# Tuning an antibody against an HK97 gp10 family phage protein

Target, an HK97 gp10 family phage protein from unclassified Betaproteobacteria (possibly one domain of it): MINFEEKRAAAAAHIRRTVDEVLKVAQSARASAMVAGGSKPHVSISKQVSDLNDAYFRAMLSGIEFATRGHFDHGRESYGFTEWILRGRLVDVTVRAKQGDPG

Starting antibody Fv: VH: QVQLQQPGAELVKPGASVRLSCKASGYTFTFGIIYWVRQRPGQGLQSIGGIFALNGITNFNERFKTKATLTVDKSSSIAYLQLNSLTSEDSAVYYCTRFSLLYGGKGFDYWGQGTLVTVSA VL: DIQMTQTTSSLSASLGDRVTISCRASQDISNYLNWYQQKPDGTVKLLIYYTSNLHSGVSSRFSGSGSGTDYSLTIKNLEQEDIATYFCQQLYSAPFTFGGGTKLEIK

Folding the sequences together gives this model.
Amino acid sequence: MINFEEKRAAAAAHIRRTVDEVLKVAQSARASAMVAGGSKPHVSISKQVSDLNDAYFRAMLSGIEFATRGHFDHGRESYGFTEWILRGRLVDVTVRAKQGDPG
Amino acid sequence: QVQLQQPGAELVKPGASVRLSCKASGYTFTFGIIYWVRQRPGQGLQSIGGIFALNGITNFNERFKTKATLTVDKSSSIAYLQLNSLTSEDSAVYYCTRFSLLYGGKGFDYWGQGTLVTVSA
Amino acid sequence: DIQMTQTTSSLSASLGDRVTISCRASQDISNYLNWYQQKPDGTVKLLIYYTSNLHSGVSSRFSGSGSGTDYSLTIKNLEQEDIATYFCQQLYSAPFTFGGGTKLEIK
Repeated sequence: MINFEEKRAAAAAHIRRTVDEVLKVAQSARASAMVAGGSKPHVSISKQVSDLNDAYFRAMLSGIEFATRGHFDHGRESYGFTEWILRGRLVDVTVRAKQGDPG
Repeated sequence: QVQLQQPGAELVKPGASVRLSCKASGYTFTFGIIYWVRQRPGQGLQSIGGIFALNGITNFNERFKTKATLTVDKSSSIAYLQLNSLTSEDSAVYYCTRFSLLYGGKGFDYWGQGTLVTVSA
Repeated sequence: DIQMTQTTSSLSASLGDRVTISCRASQDISNYLNWYQQKPDGTVKLLIYYTSNLHSGVSSRFSGSGSGTDYSLTIKNLEQEDIATYFCQQLYSAPFTFGGGTKLEIK
């Protein structure tokens, strides 16, 4: 007999832990983050960078992949920013980088 | 040059714990992820788990969740693997390796020399 | 867990030969596949990442190819220093699992 209340609580705790770890990575990288969504949270992260190859910015992306066990897509340019989407098993993450003028 | 320095060997008794060190240099340690890999005698390589040095979050291979603890000392650029309740089954070489930070990941791009752990009565 | 299989555990070849080492994943790993060299003294080095990219300082005698579930490492103009065990690894899904290794010997 499976205890559905224990299983539901464990799944919710795993989701919260994953969200918390993603937020901790964003905070450590001094990025802004917002969480939305119901049973599958979506974390939106924004950071201004001068160069998309910046090691600190790449460290943030790697940390998020590590926390979620997922992979970002290749990135897509849009109006004044580049956006990466990670569709994780428990949590989705979007990272938007607003870059400075490359000169 | 990226380098990961590990002690060569540790001799420990069954039931004890051991803490293995991995001193990193040649890159910004806090931006890196360190993984640990075990190789039993005559066997292949097995991932234990990793730690993100910036904030200490960890990922474990489930079979090592209770055997292993991962920590870092950011100020000294040292990653630690602690192995608990040692048995002869834990006798192996333990490598530390760096996980690359580029898109798509380069994987384990630089490796320590490995520490031979021998569990003997 | 994704199982990585290297069916050839040991391979004997002559200096100057061209050898190919195979690796198969239990599911599609979308080219998230690395190759490593472990020398007899235990030293491990990354050779190839993401199926076909040479890591910094690795000889162009090494090349990697494949897709989906099937991948290979090719070593041409074999040299004495190539005596080692070669491991594949998937980095598609944690835990990042390794193949069993292929030991290369020079006869």

The site comprised two helical stretches of the target, around Glu21 to Ala29 and Ala55 to Phe66, and a loop bearing Arg69 and His71. The antibody's heavy chain covered the helices, with several side chains around target Phe66, while its light chain met the loop. Antibody residues are marked heavy or light and numbered sequentially along each chain. All structures and binding effects here were computed, and confirming them would take experiments.

## 1. Heavy G50Y and T58Y

Heavy G50Y with T58Y was predicted to be strongly deleterious. Both original CDR-H2 residues only grazed target Phe66, and the variant could not be placed reliably on the target. Two added rings may have crowded this region. The starting antibody remained the working design.

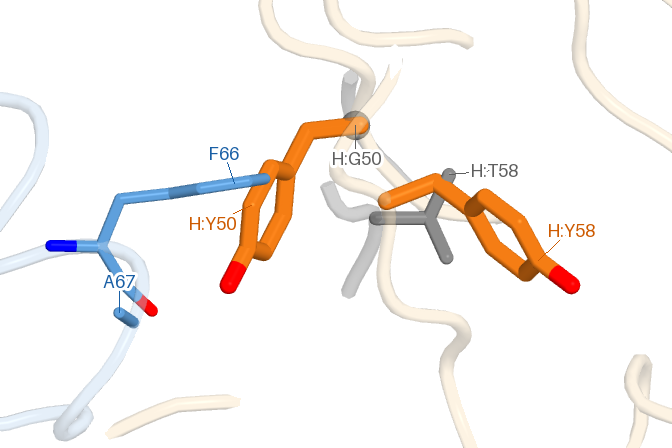
Heavy G50Y and T58Y, laid onto the earlier pose near target Phe66 and Ala67, with old side chains gray, new ones orange and target residues blue. Here and below, any dashes link polar atoms that lie close in one sampled model; only those that persist from model to model count as bonds in the text.

## 2. Heavy F31N and I57F

Pairing heavy F31N with I57F was computed to be highly unfavorable, and both were dropped. Heavy Phe31 in CDR-H1 had rested on target Ala55, Tyr56 and Ala59, and heavy Ile57 in CDR-H2 on target Glu21, Phe66 and Ala67. No dependable binding mode emerged, so lost hydrophobic surface and added bulk both remained possible causes.

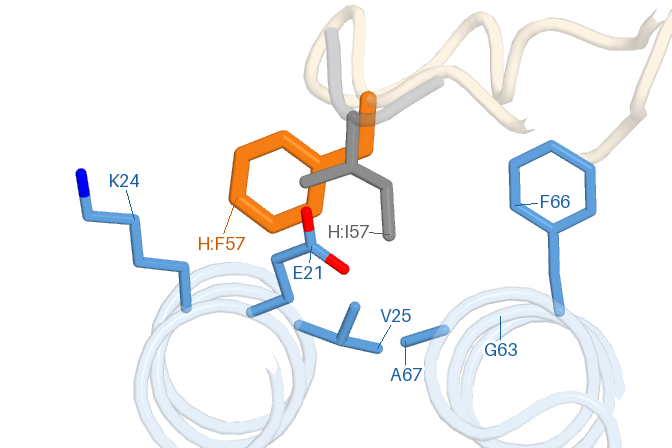
Heavy I57F near target Glu21, Phe66 and Ala67.

## 3. Heavy F31S and Y103E

Heavy F31S and Y103E were predicted to be very harmful together and were discarded. They removed the rings lying against target Ala55, Tyr56 and Ala59 and, from CDR-H3, against target Arg58, Leu61 and Trp84. Glutamate can pair with arginine, but the variant's placement was too uncertain to show such compensation.

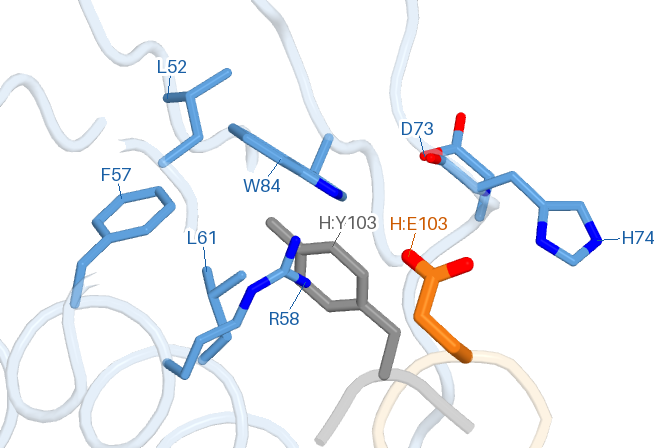
Heavy Y103E near target Arg58, Leu61 and Trp84.

## 4. Heavy I33M and N59L

Heavy I33M plus N59L was computed to be strongly unfavorable, leaving the working design unchanged. Heavy Ile33 in CDR-H1 had touched target Ser62 and Phe66, while heavy Asn59 in CDR-H2 hydrogen-bonded to target Arg69 and the Phe66 backbone. A leucine side chain cannot form those bonds, a plausible cost, although the new complex could not be modelled reliably.

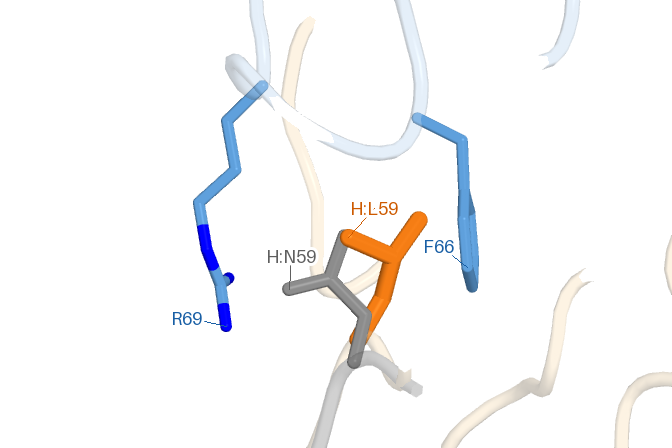
Heavy N59L, laid onto the earlier pose beside target Phe66 and Arg69.

## 5. Heavy F99W and light A94D

Heavy F99W with light A94D was predicted to be beneficial, and both entered the working design. In CDR-H3, heavy Phe99 had lacked a consistent target contact, whereas the larger tryptophan reached target Glu65 and Phe66. In CDR-L3, light Asp94 kept alanine's contact with target Arg69 and added a salt bridge. Either gain might have outweighed the lost hydrogen bond between that arginine and the heavy Phe60 backbone.

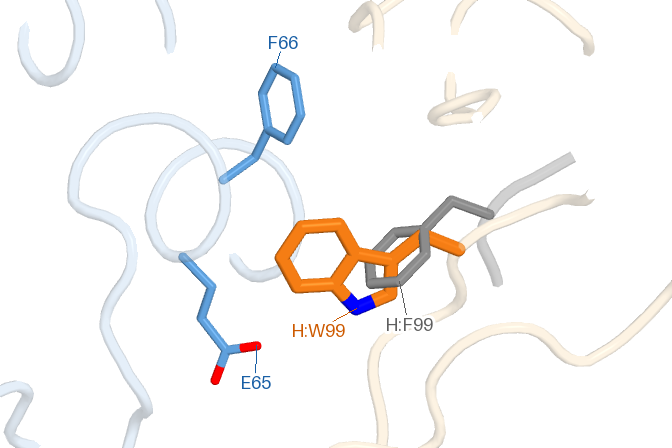
Heavy F99W beside target Glu65 and Phe66.

## 6. Heavy I57Y and T58V

The combination of heavy I57Y and T58V was predicted to be deleterious and was set aside. Both positions kept their target partners, but their neighbors changed. Heavy Asn55 left target Lys24 for a hydrogen bond to target Glu21, and heavy Asn59 lost its bond to target Arg69 as heavy Phe60 regained one. The mutations may have shifted CDR-H2 into a poorer fit.

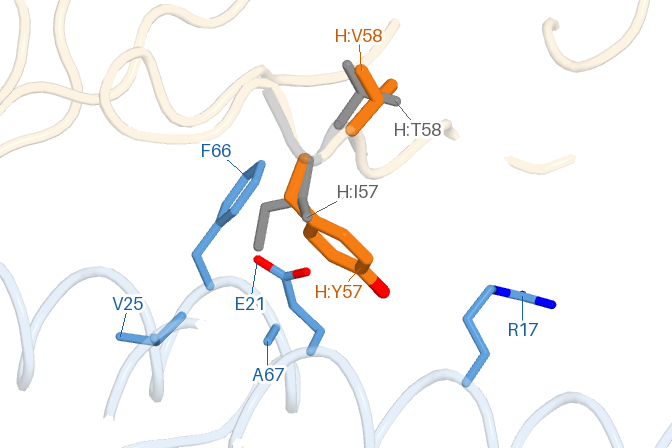
Heavy I57Y and T58V near target Glu21, Phe66 and Ala67.

## 7. Heavy Y35W and N55G

Computed to be unfavorable, heavy Y35W with N55G was not kept. Heavy Trp35 in CDR-H1 met target Phe66 as tyrosine had. Heavy Gly55 in CDR-H2 preserved the backbone hydrogen bond to target Lys24 but lost asparagine's packing there, and heavy Ile57 lost target Ala67. Thinner packing may explain the decline.

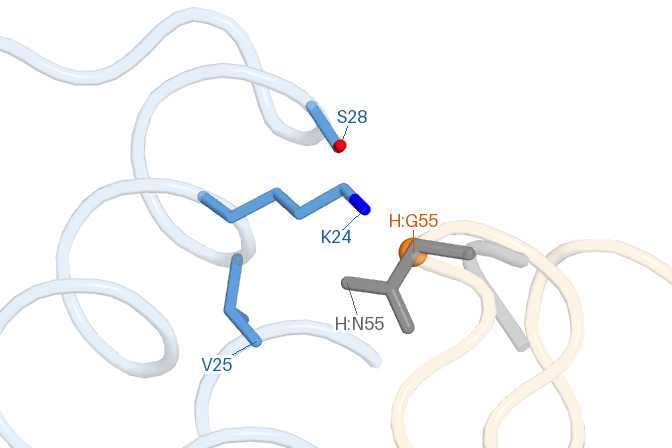
Heavy N55G near target Lys24, Val25 and Ser28.

## 8. Light D94S

Light D94S was predicted to be neutral, so aspartate stayed. Serine still touched target Arg69, without the salt bridge. That charge pair therefore seemed to contribute little, which suggests that heavy Trp99 mattered more in variant 5.

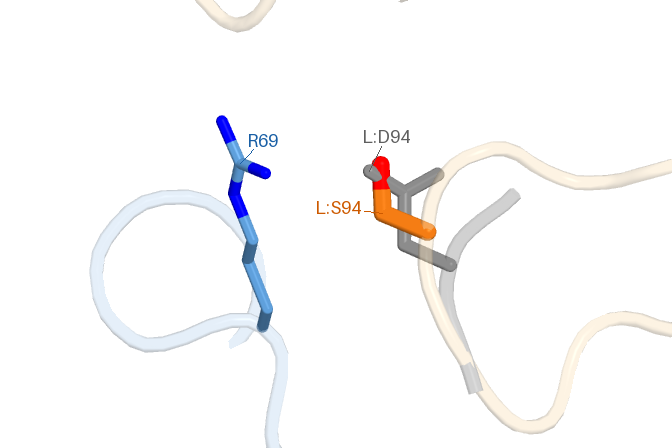
Light D94S beside target Arg69.

## 9. Heavy L54W and S100V

Heavy L54W and S100V were computed to be favorable and were carried forward. In CDR-H2, heavy Leu54 had reached only target Ser28. Tryptophan also covered target Ala29, Tyr56, Ala59 and Met60, spanning both helical stretches. In CDR-H3, heavy Val100 gave up serine's faint contact with target Ser62, and elsewhere light Leu91 lost its backbone bond to target His71. Burying a broad ring against this largely nonpolar patch was the likelier benefit, though neither mutation was tested alone.

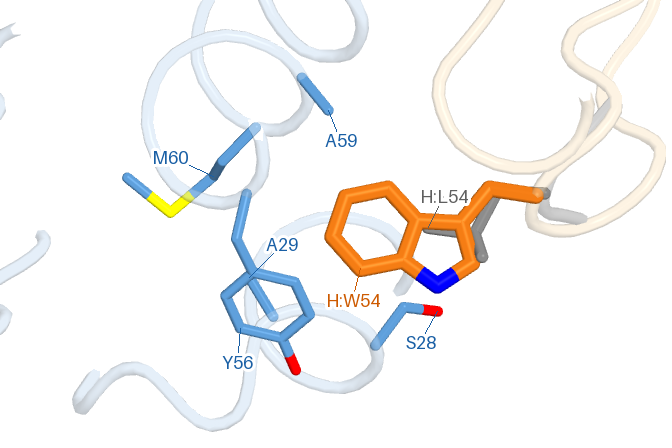
Heavy L54W with target Ser28, Ala29, Tyr56, Ala59 and Met60.

## 10. Heavy G50P and N59Y

Heavy G50P with N59Y was predicted to be severely harmful and was rejected. Proline constrains the backbone where glycine had skimmed target Phe66, and tyrosine replaced the amide that bonded to target Phe66 and Arg69. As with the earlier changes at these positions, no trustworthy arrangement emerged to separate the effects.

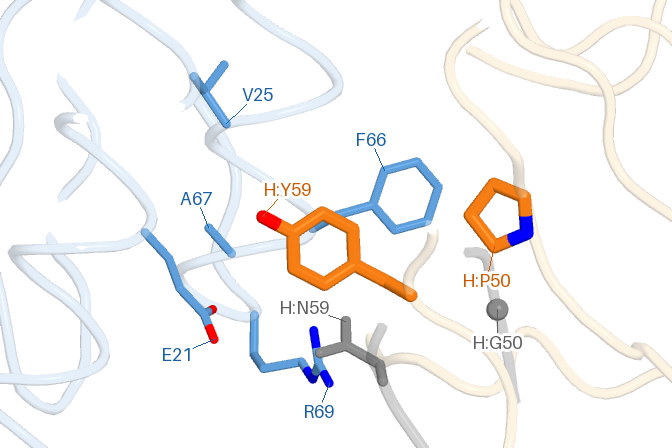
Heavy N59Y and G50P near target Phe66, Ala67 and Arg69.

## 11. Heavy Y35F and W54E

Together, heavy Y35F and W54E were predicted to be deleterious, and neither was retained. Heavy Phe35 still met target Phe66, but heavy Glu54 kept only target Ser28. Heavy Asn59 also lost its packing against target Arg69, while heavy Leu101 gained a backbone bond to target Ser62. A carboxylate probably suited the nonpolar patch poorly.

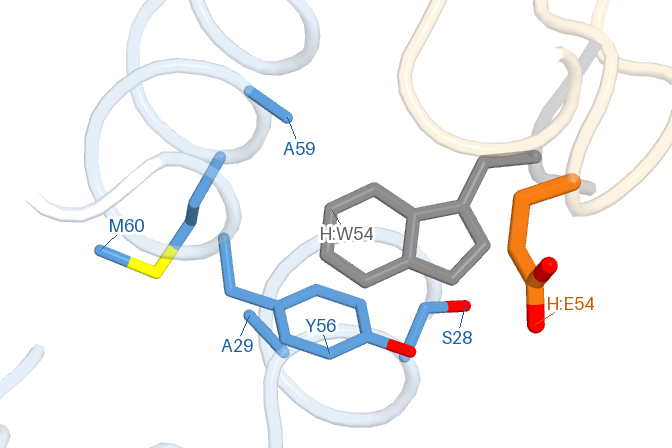
Heavy W54E near target Ser28, Tyr56 and Met60.

## 12. Heavy N55W

On its own, heavy N55W was computed to be highly unfavorable, so asparagine stayed. Tryptophan remained against target Lys24 and hydrogen-bonded to its backbone and to target Ser28. Other contacts appeared too, but heavy Phe31, Phe52 and Trp54 lost target Ala55, Gly63 and Ala29, respectively. The extra bulk may have disturbed the close fit over these small residues.

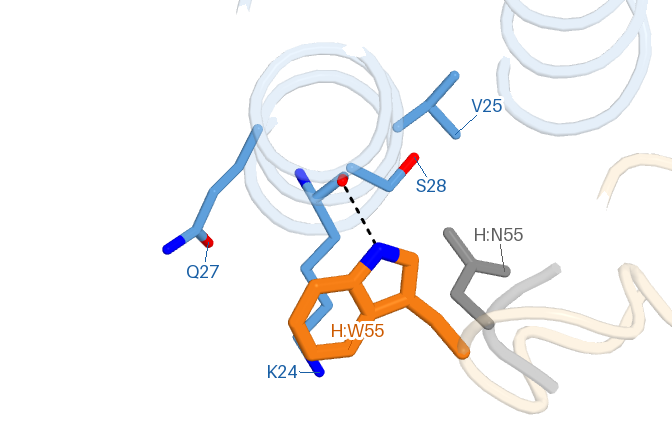
Heavy N55W near target Lys24, Gln27 and Ser28.

## 13. Heavy W54F and light Y32N

Heavy W54F with light Y32N was predicted to be very harmful and was dropped. The smaller heavy Phe54 retained only target Ser28 and Tyr56, and light Asn32 in CDR-L1 scarcely reached target His71, where tyrosine had packed. Heavy Asn55 also lost target Lys24, and heavy Trp99 lost target Phe66. Shrinking two aromatic contacts probably loosened the wider interface.

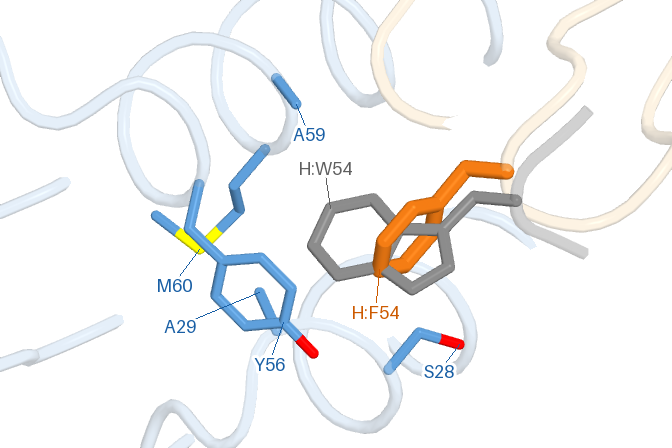
Heavy W54F near target Ser28, Ala29 and Tyr56.

## 14. Heavy F31L

Heavy F31L was predicted to be helpful and joined the working design. Like phenylalanine, leucine lay against target Ala55, Tyr56 and Ala59. Heavy Leu101 gained a backbone hydrogen bond to target Arg58, while heavy Trp54 lost target Met60. A smaller hydrophobic group may have settled more comfortably, though the contacts did not clearly explain the gain.

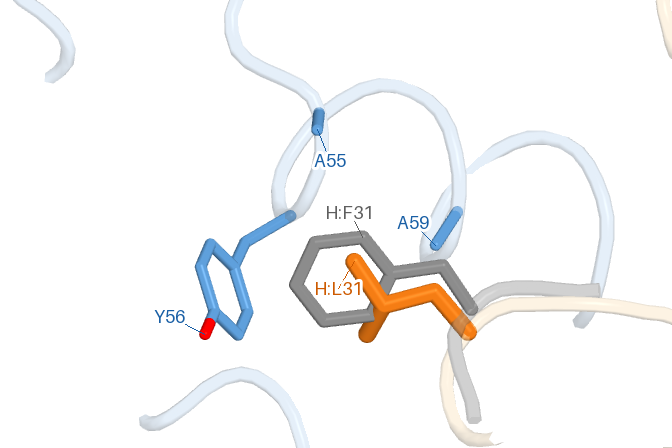
Heavy F31L beside target Ala55, Tyr56 and Ala59.

## 15. Heavy L31Y

Heavy L31Y was computed to be unfavorable, and leucine was retained. Tyrosine touched the same target residues, and heavy Trp54 gained a hydrogen bond to target Ser28. However, heavy Leu101 lost its bond to target Arg58, and light Tyr92 its packing against target His71. This again suggested that a ring here fitted less well than leucine.

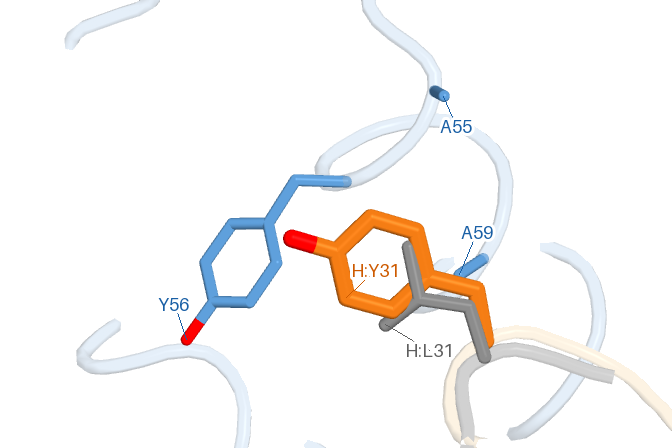
Heavy L31Y beside target Ala55, Tyr56 and Ala59.

## The resulting design and what the target wants

Variant 14 was the best overall. It carried heavy F31L, L54W, F99W and S100V with light A94D, and was computed to be far more favorable than the start, with a confidently modelled interface.

Final sequence: VH: QVQLQQPGAELVKPGASVRLSCKASGYTFTLGIIYWVRQRPGQGLQSIGGIFAWNGITNFNERFKTKATLTVDKSSSIAYLQLNSLTSEDSAVYYCTRWVLLYGGKGFDYWGQGTLVTVSA VL: DIQMTQTTSSLSASLGDRVTISCRASQDISNYLNWYQQKPDGTVKLLIYYTSNLHSGVSSRFSGSGSGTDYSLTIKNLEQEDIATYFCQQLYSDPFTFGGGTKLEIK

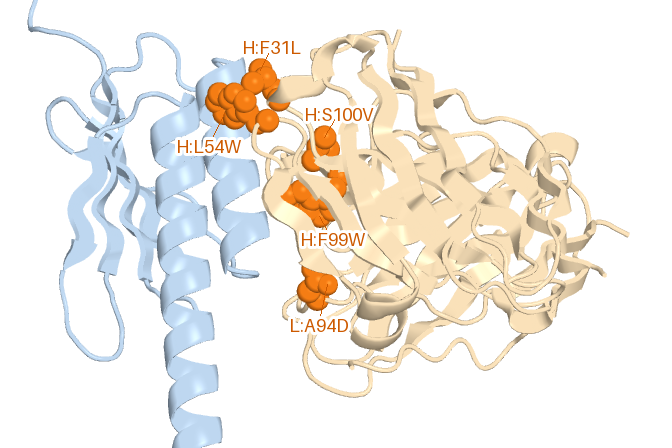
The whole final complex, with the target pale blue, the antibody pale orange and side chains that differ from the start as orange spheres.

The predictions favor hydrophobic side chains sized to the target's helical surface: leucine at heavy 31 over target Ala55, Tyr56 and Ala59, and probably tryptophan at heavy 54 and 99. In the final model, heavy Trp54 spanned the helices and heavy Trp99 lay against target Ser62. Heavy Ile33, Tyr35, Phe52 and Ile57 surrounded target Phe66.

Around that core, the predictions favor keeping asparagine at heavy 55 for target Lys24 and at heavy 59 for target Phe66 and Arg69. Light Tyr32 and Tyr92 met target His71, and heavy Lys106 paired with target Glu65, while a charge at light 94 appeared optional.

The clearest things to avoid are tryptophan at heavy 55 and tyrosine in place of heavy Leu31. Paired mutations also argue, less directly, against small polar residues at heavy 31, smaller or charged ones at heavy 54, rings at heavy 57, and replacing heavy Gly50 or Asn59.